Side-chain replacements in an antibody against a nucleotidyl transferase domain protein

An exposed stretch of nonpolar side chains offers a binder surface to bury, but few directional bonds to fix its position. The site considered here posed this problem, with aliphatic and aromatic residues lying beside charged ones. It belonged to a polymerase nucleotidyl transferase domain-containing protein from Bacteroidota, and the binder was an antibody Fv. All structures and effects described here were computed, and none was confirmed by experiment.

Target sequence, possibly a single domain of the protein: MLSKPEILNKLKSCKTELLKFGVTKIGLFGSMKRGDSNVKSDIDILIDFDSENETYDNYINTCFFLESLFKNTKLDIVSVNGLSPFIGLYIIKEVEYA

Starting Fv: VH: QVQLVQSGAEVKKPGSSVKVSCKASGYTFTDDGVSWVRQAPGQGLEYLGIIQPLFGSINYNEKFKGRVTITADKSTSTAYMELSSLRSEDTAVYYCARYYYDDEDESIKFAVWGQGTMVTVSS VL: DVVMTQSPLSLPVTLGQPASISCRSSQSVVDEFGKERLYWFQQRPGQSPRRLIYEASNRSSGVPDRFSGSGSGTDFTLKISRVEAEDVGVYYCMQQNDKSVTFGQGTKLEIK

A model of the two together, with the target as the first chain:
């Protein structure tokens, strides 16, 4: 099971590649960020696009790239404008950006 | 002082649309959600939907999906709810309400309501 | 969808006596952050609803301390320790999970 520092370092190492998809911020939230994860926990990743590049293609390509980076681990990848209007504020306050 | 001020009462014919405005003052509009709720005469409260301008995210009550459109204009600090294909059953008072995260106690609050907008649907 | 059921629907109370309103949800209203997403509102005659209780048990600012909320999971209660004339109105519980918002039917409180 990857640790929080290992996850954040992997995300940080690919920021230049993610910028090609228009991703300007990437961060970790959820159980892996809080430290209450188990071996079946998802890695919860928040991404933010610049406004001109938030397209379906860029989102999907970002997902494929991140999934290839985190083999054998289930990812939950959420863009900022896809946050729940009900609980998204908790996620914004919790997230740790790489 | 935090306030939500709604547009005035409307009388509409069946089959038409109505758009109700909700202007915010006394807080940073983009930080907070705006929810819409209606109340038919003598009836209870019914949720329509919510917009969170910070994220651009929206949720609609499935009962109204396809007829309700909720938008926000950040430059005027105004939220809008449009209900289309009006029927007599849509006669109600329509309220907007503030939905926000309070950093001080780390809670989400559903507070401050507008004064309500009476929409009457009759031929 | 989450169904919210209030009881009683009509509550006549003698001035100065306590009042208690029950609200039950068809499923847990606890979110992934452990918060009880249950709210209480008061609607006085001819007025907009006003906030009373947020997250099951927390009294909103400006709400008298005779109002209290309690409960967890699916079973919640609003209590008024001593009913005053200004408390006449309809009381609603509301849940909000990450997918929906649902109100109870309302409880009409009257002075008998």
């Amino acid at each position: 099971m990857l640790s929080k520092p290992e996850i954040l370092n992997k995300l940080k190492s690919c920021k230049t590649e993610l910028l090609k998809f228009g991703v300007t911020k990437i961060g970790l939230f959820g159980s892996m960020k809080r430290g209450d994860s188990n071996v079946k926990s998802d890695i919860d990743i928040l991404i933010d696009f610049d406004s001109e590049n938030e397209t379906y293609d860029n989102y999907i390509n970002t997902c494929f790239f991140l999934e290839s980076l985190f083999k054998n681990t289930k990812l939950d990848i959420v863009s900022v404008n896809g946050l729940s209007p009900f609980i998204g504020l908790y996620i914004i306050k919790e997230v740790e950006y790489a | 002082q935090v306030q939500l001020v709604q547009s005035g009462a409307e009388v509409k014919k069946p089959g038409s649309s109505v758009k109700v405005s909700c202007k915010a003052s006394g807080y940073t509009f983009t930080d907070d959600g705006v929810s819409w709720v209606r109340q038919a005469p003598g009836q209870g409260l019914e949720y329509l939907g919510i917009i969170q301008p910070l994220f651009g995210s929206i949720n609609y009550n499935e009962k109204f999906k396809g007829r309700v459109t909720i938008t926000a204009d950040k430059s005027t600090s105004t939220a809008y709810m449009e209900l289309s294909s009006l029927r007599s059953e849509d006669t109600a008072v329509y309220y907007c309400a503030r939905y926000y995260y309070d950093d001080e106690d780390e809670s989400i609050k559903f507070a401050v309501w507008g004064q309500g907008t009476m929409v009457t649907v009759s031929s | 969808d989450v169904v919210m059921t209030q009881s009683p629907l009509s509550l006549p109370v003698t001035l100065g006596q306590p009042a208690s309103i029950s609200c039950r949800s068809s499923q847990s209203v606890v979110d992934e952050f452990g918060k009880e997403r249950l709210y209480w509102f008061q609607q006085r005659p001819g007025q907009s609803p006003r906030r009373l209780i947020y997250e099951a048990s927390n009294r909103s600012s400006g709400v008298p301390d005779r109002f209290s909320g309690s409960g967890s999971g699916t079973d919640f209660t609003l209590k008024i320790s001593r009913v005053e004339a200004e408390d006449v109105g309809v009381y609603y519980c509301m849940q909000q999970n990450d997918k929906s918002v649902t109100f109870g039917q309302g409880t009409k409180l009257e002075i008998k």

Binder residues carry the prefix H: (heavy chain) or L: (light chain), target residues carry none, and numbering is sequential along each chain. In the starting model, CDR-H2 lay against Leu83, Pro85, Phe86, Gly88, Leu89 and Ile92, CDR-H3 met Phe86, Leu89, Tyr90 and Lys93, and the light chain touched Phe86, Ile87 and Tyr90. Each round altered the parent, meaning the best design so far, and was judged against it.

Round 1 combined H:Phe55→Ile with H:Tyr101→Leu, and predicted binding deteriorated. The phenylalanine had rested against Leu83, Gly88, Leu89 and Ile92, and the tyrosine against Leu89, Tyr90 and Lys93. The variant could not be placed reliably, but smaller side chains may have failed to span what the rings had covered.

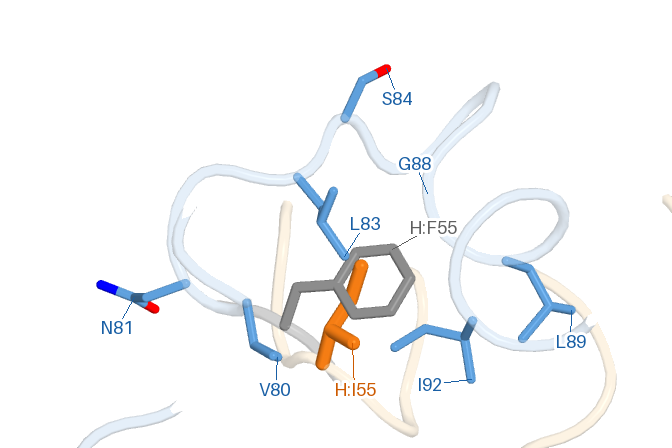
H:Phe55→Ile near Leu83, Leu89 and Ile92, with the old side chain gray, the new one orange and target residues blue. Throughout, dashed lines are the polar contacts of just the one model drawn; the text counts only contacts that most of the models share.

For H:Ile50→Asp with H:Ile108→Leu, in round 2, modelled binding was lower. H:Ile50 had covered Pro85 and Phe86, while H:Ile108 had met Tyr90. No dependable pose emerged, although a carboxylate buried against nonpolar rings was a plausible cost.

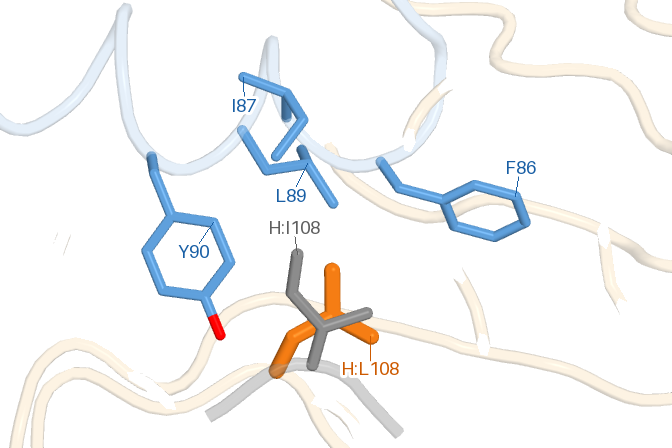
H:Ile108→Leu with Phe86, Ile87, Leu89 and Tyr90.

In round 3, H:Tyr99→Leu kept predicted binding about steady, and the parent was retained. Leucine gave up a hydrogen bond to the Phe86 backbone but still touched that residue, and H:Asn59 gained contact with Pro85. The hydrogen bond therefore appeared dispensable.

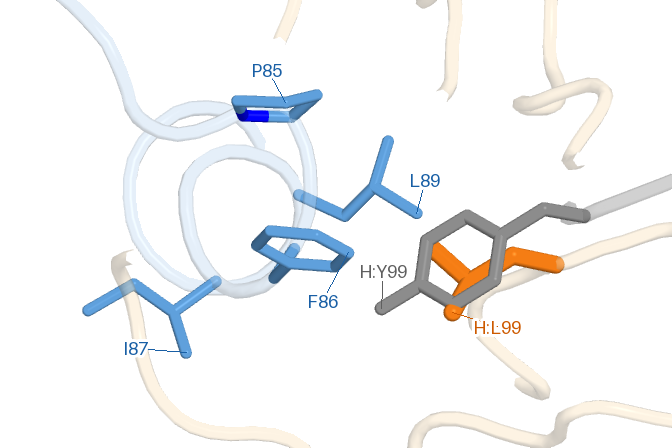
H:Tyr99→Leu beside Pro85, Phe86 and Leu89.

Applied in round 4, H:Ser57→Tyr and L:Gln96→Leu were predicted to be strongly detrimental. The serine had hydrogen-bonded to the Leu83 backbone, and the glutamine had grazed Phe86. Tyrosine may have been too bulky, but without a trustworthy pose the cause remained open.

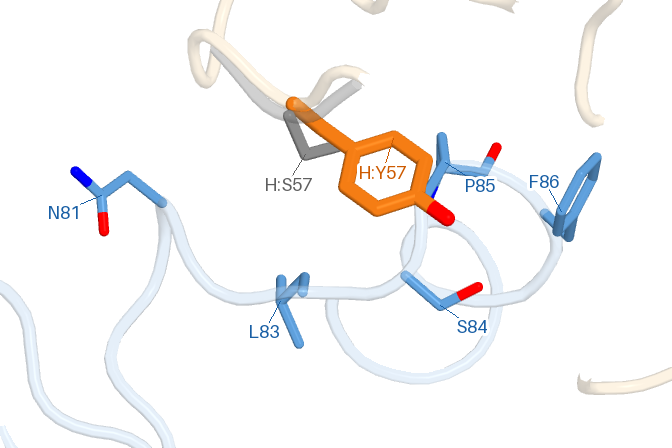
H:Ser57→Tyr, laid onto the parent's pose, near Leu83, Ser84 and Pro85.

The computed outcome of round 5, H:Ser57→Leu with H:Ile108→Leu, was a gain, and both were carried forward. H:Leu57 exchanged the backbone hydrogen bond for packing along Leu83, Ser84 and Pro85, while H:Leu108 met Leu89 instead of Tyr90. H:Gln52 gained Leu89 and Ile92, and H:Leu54 reached Ile92, although H:Phe55 left Gly88 and Leu89 and H:Tyr99 lost its hydrogen bond. Better nonpolar coverage probably outweighed these losses, but neither replacement could be credited alone.

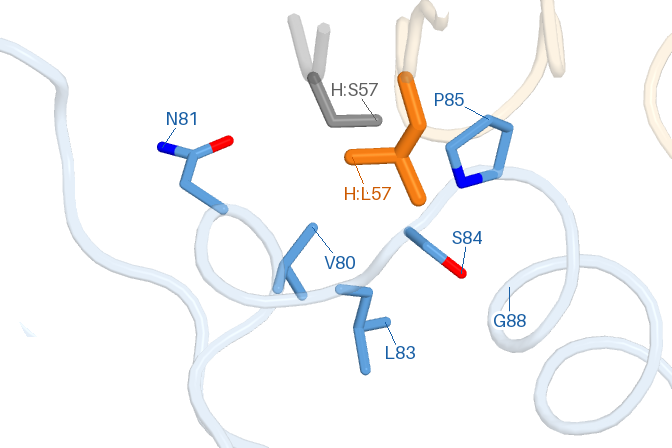
H:Ser57→Leu alongside Leu83, Ser84 and Pro85.

Round 6 introduced H:Gln52→Val and H:Tyr101→Leu, and predicted binding deteriorated sharply. The glutamine had spanned Pro85, Leu89 and Ile92. The tyrosine had lain against Leu89, Tyr90 and Lys93, with a backbone hydrogen bond to the lysine. Both new side chains may have been too short, though no reliable pose was available to show it.

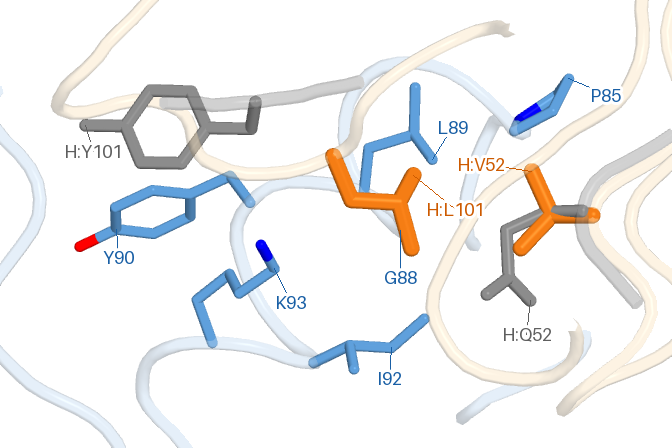
H:Gln52→Val and H:Tyr101→Leu, laid onto the parent's pose, with Pro85, Leu89, Tyr90, Ile92 and Lys93.

For H:Tyr99→Lys with L:Gln96→Tyr, in round 7, modelled binding was much lower. H:Lys99 kept Leu89 but lost Phe86, L:Tyr96 touched Phe86 as the glutamine had, and H:Leu57 left Ser84. A charge in nonpolar surroundings, or crowding by the new ring, could have been responsible.

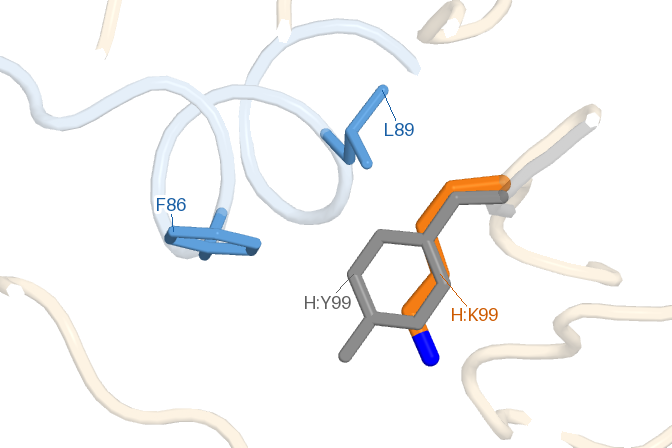
H:Tyr99→Lys with Phe86 and Leu89.

In round 8, H:Asn59→Leu raised predicted binding and entered the parent. Asparagine had touched Pro85 and Phe86, whereas leucine here touched only Pro85, and H:Leu57 lost Ser84. The contacts did not explain the gain, although leucine should cost less to desolvate against proline than an amide does.

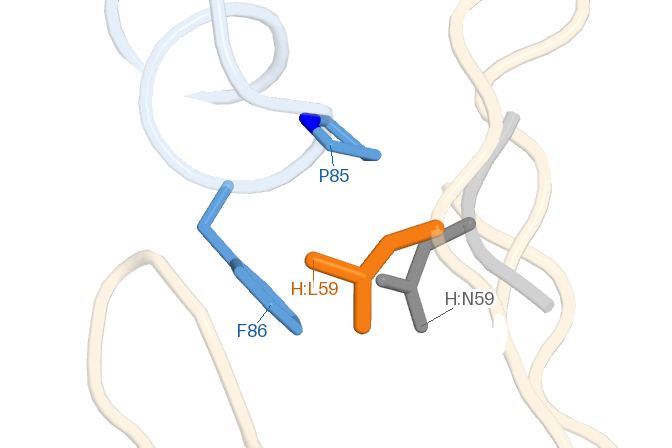
H:Asn59→Leu beside Pro85 and Phe86.

Applied in round 9, L:Lys99→Asp was predicted to be roughly neutral, and the parent stood. Neither side chain made lasting contact with the target, which probably explained why reversing the charge mattered so little.

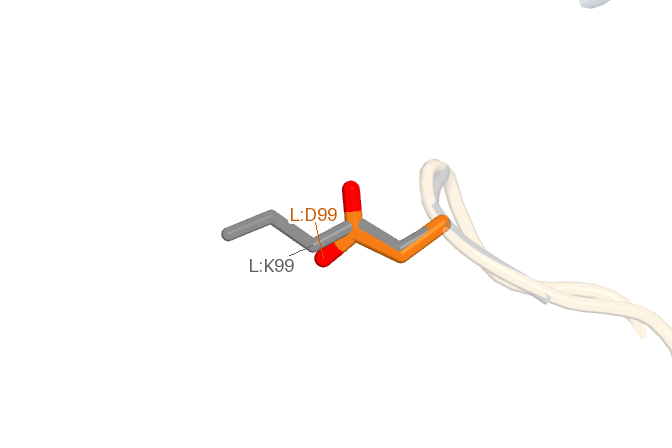
L:Lys99→Asp, with the parent laid onto the new pose and no target residue close enough to draw.

The computed outcome of round 10, H:Ile58→Ala with H:Asp105→Glu, was a large loss. Before and after, H:58 only brushed Pro85 and H:105 had no persistent contact. H:Tyr101 lost Leu89, while L:Asp98 gained Ile87 and a backbone hydrogen bond to Ser84. Direct contacts explained little, so the replacements may have altered loop shape.

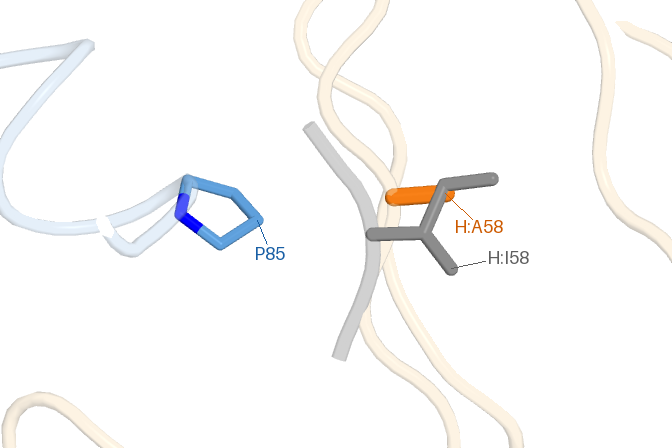
H:Ile58→Ala near Pro85.

Round 11 paired H:Asp31→Ile with H:Tyr101→Phe, and predicted binding deteriorated markedly. H:Ile31 lost the aspartate's contacts with Ile92 and Lys93. H:Phe101 kept Leu89 but gave up Tyr90, Lys93 and Glu94, including a hydrogen bond to the glutamate. The pose shifted, and H:Gln52 and H:Leu54 parted from Ile92, suggesting that one or both polar groups had helped to position the binder.

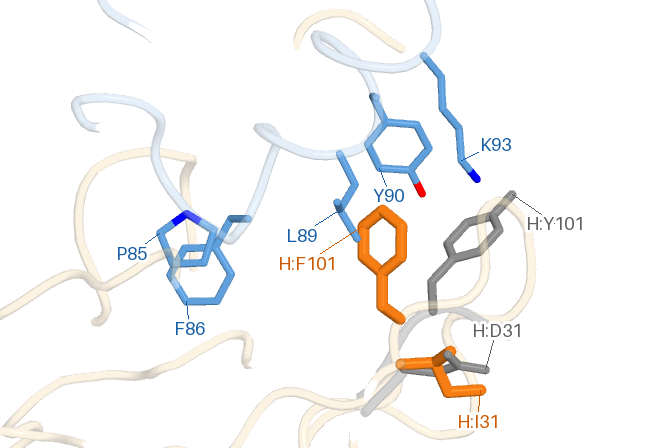
H:Asp31→Ile and H:Tyr101→Phe near Leu89, Tyr90 and Lys93, with the parent laid onto the new pose.

For H:Tyr99→Ile with L:Lys99→Asp, in round 12, modelled binding was higher, and both were kept. H:Ile99 retained Leu89 and released Phe86, L:Asp99 still made no stable contact, and L:Asp98 gained Ile87. Because the light-chain replacement alone had been neutral in the same parent, the isoleucine was the likelier cause, perhaps fitting beside Leu89 more easily than a ring.

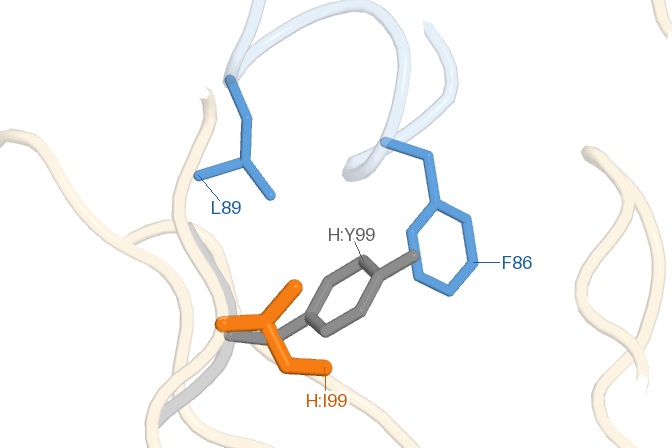
H:Tyr99→Ile with Phe86 and Leu89.

In round 13, H:Gly33→Val greatly lowered predicted binding. Glycine had scarcely reached Leu89, whereas valine pressed against Pro85 and Leu89. Although H:Leu108 gained Tyr90, H:Asp31 lost Ile92, H:Gln52 lost Leu89, and H:Leu59 lost the Phe86 contact it made in this parent. The added bulk apparently displaced its neighbours.

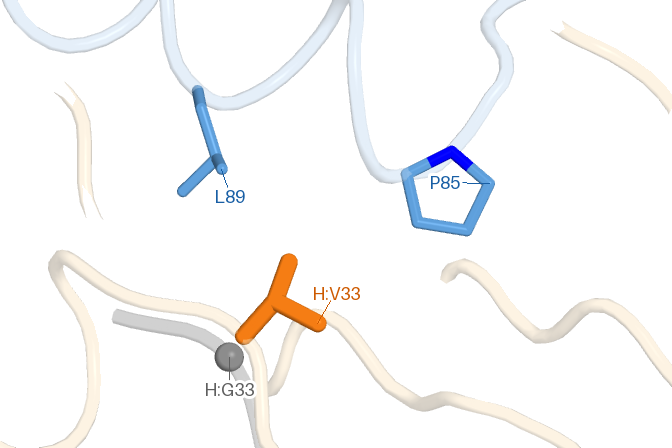
H:Gly33→Val beside Pro85 and Leu89.

Applied in round 14, H:Asp31→Ser and H:Leu57→Glu were predicted to be detrimental. Serine only skimmed Ile92, where aspartate had packed. Glutamate kept Leu83 but exchanged Pro85 for Gly82. Weaker packing, or a charge beside Leu83, may have outweighed a new backbone hydrogen bond between L:Asp98 and Ser84.

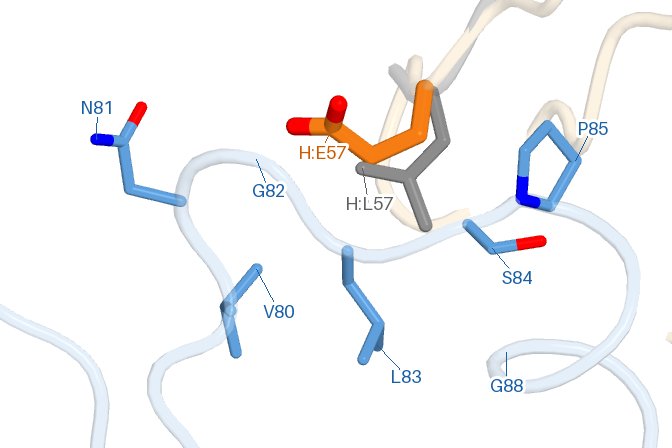
H:Leu57→Glu with Gly82, Leu83 and Pro85.

The computed outcome of round 15, H:Tyr101→Asp with L:Asp98→Trp, was a large loss. Tryptophan kept Ile87 and added Arg34, Phe86 and a backbone hydrogen bond to Ser84. H:Asp101, however, abandoned Leu89, Tyr90 and Lys93, while H:Phe55 lost Leu83 and H:Leu108 lost Leu89. The broader light-chain contact seemingly could not compensate.

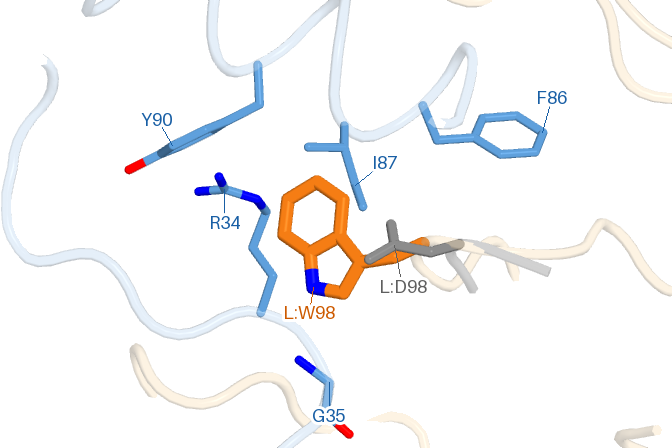
L:Asp98→Trp near Arg34, Phe86 and Ile87, with the parent laid onto the new pose.

Round 16 combined H:Leu57→Phe with L:Phe33→Arg, and predicted binding deteriorated steeply. H:Phe57 kept Leu83 but left Pro85 for Val80 and Asn81, and H:Phe55 lost Leu83, possibly through crowding. L:Arg33 gave up the ring's contact with Lys33, a like charge, and merely grazed Tyr90. A new salt bridge from H:Asp32 to Lys93 did not rescue the variant.

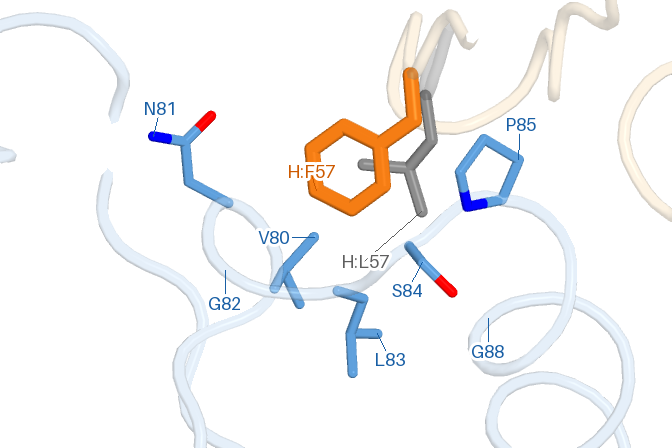
H:Leu57→Phe with Val80, Asn81, Gly82, Leu83 and Pro85.

For H:Leu57→Phe with L:Val101→Ile, in round 17, modelled binding was much lower. The leucine had covered Leu83 and Pro85, and the valine Phe86. No pose could be assigned with confidence, but either enlargement may have overfilled its space.

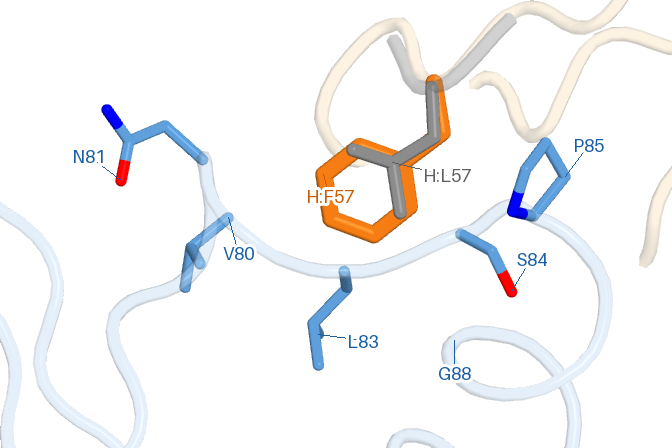
H:Leu57→Phe near Leu83, Ser84 and Pro85.

The best design overall was that of round 12, carrying H:Ser57→Leu, H:Asn59→Leu, H:Tyr99→Ile, H:Ile108→Leu and L:Lys99→Asp. Its predicted binding was far better than that of the starting Fv, although its interface was modelled with only moderate confidence.

Final Fv: VH: QVQLVQSGAEVKKPGSSVKVSCKASGYTFTDDGVSWVRQAPGQGLEYLGIIQPLFGLILYNEKFKGRVTITADKSTSTAYMELSSLRSEDTAVYYCARIYYDDEDESLKFAVWGQGTMVTVSS VL: DVVMTQSPLSLPVTLGQPASISCRSSQSVVDEFGKERLYWFQQRPGQSPRRLIYEASNRSSGVPDRFSGSGSGTDFTLKISRVEAEDVGVYYCMQQNDDSVTFGQGTKLEIK

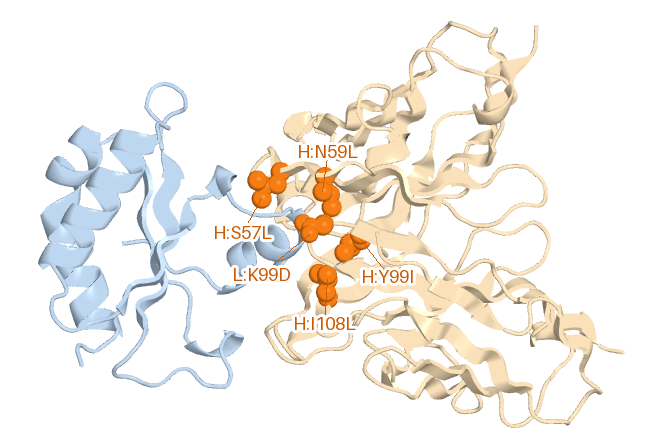
The whole final complex, with the target pale blue, the binder pale orange and side chains that differ from the start as orange spheres.

Taken together, the predictions favored medium-sized aliphatic side chains over the target's nonpolar centre: leucine at H:57 against Leu83 and Pro85, isoleucine at H:50 and leucine at H:59 against Pro85 and Phe86, isoleucine at H:99 against Leu89, and leucine at H:108 against Phe86 and Leu89. Around these, they favored keeping H:Gln52 and H:Phe55 against Ile92, and H:Tyr101 across Leu89, Tyr90 and Lys93. The light chain supported Phe86 through L:Gln96 and L:Val101, while L:99 tolerated either charge.

The predictions disfavored bulk at H:Gly33, as well as designs with aromatic rings at H:57, charges at H:50, H:57 or H:99, or any tested substitute for H:Tyr101. The preferences at H:33 and H:59 rested on single replacements, whereas most others were inferred from pairs. Overall, the models favored nonpolar side chains that fitted without dislodging their neighbours, even at the expense of hydrogen bonds to the target's backbone.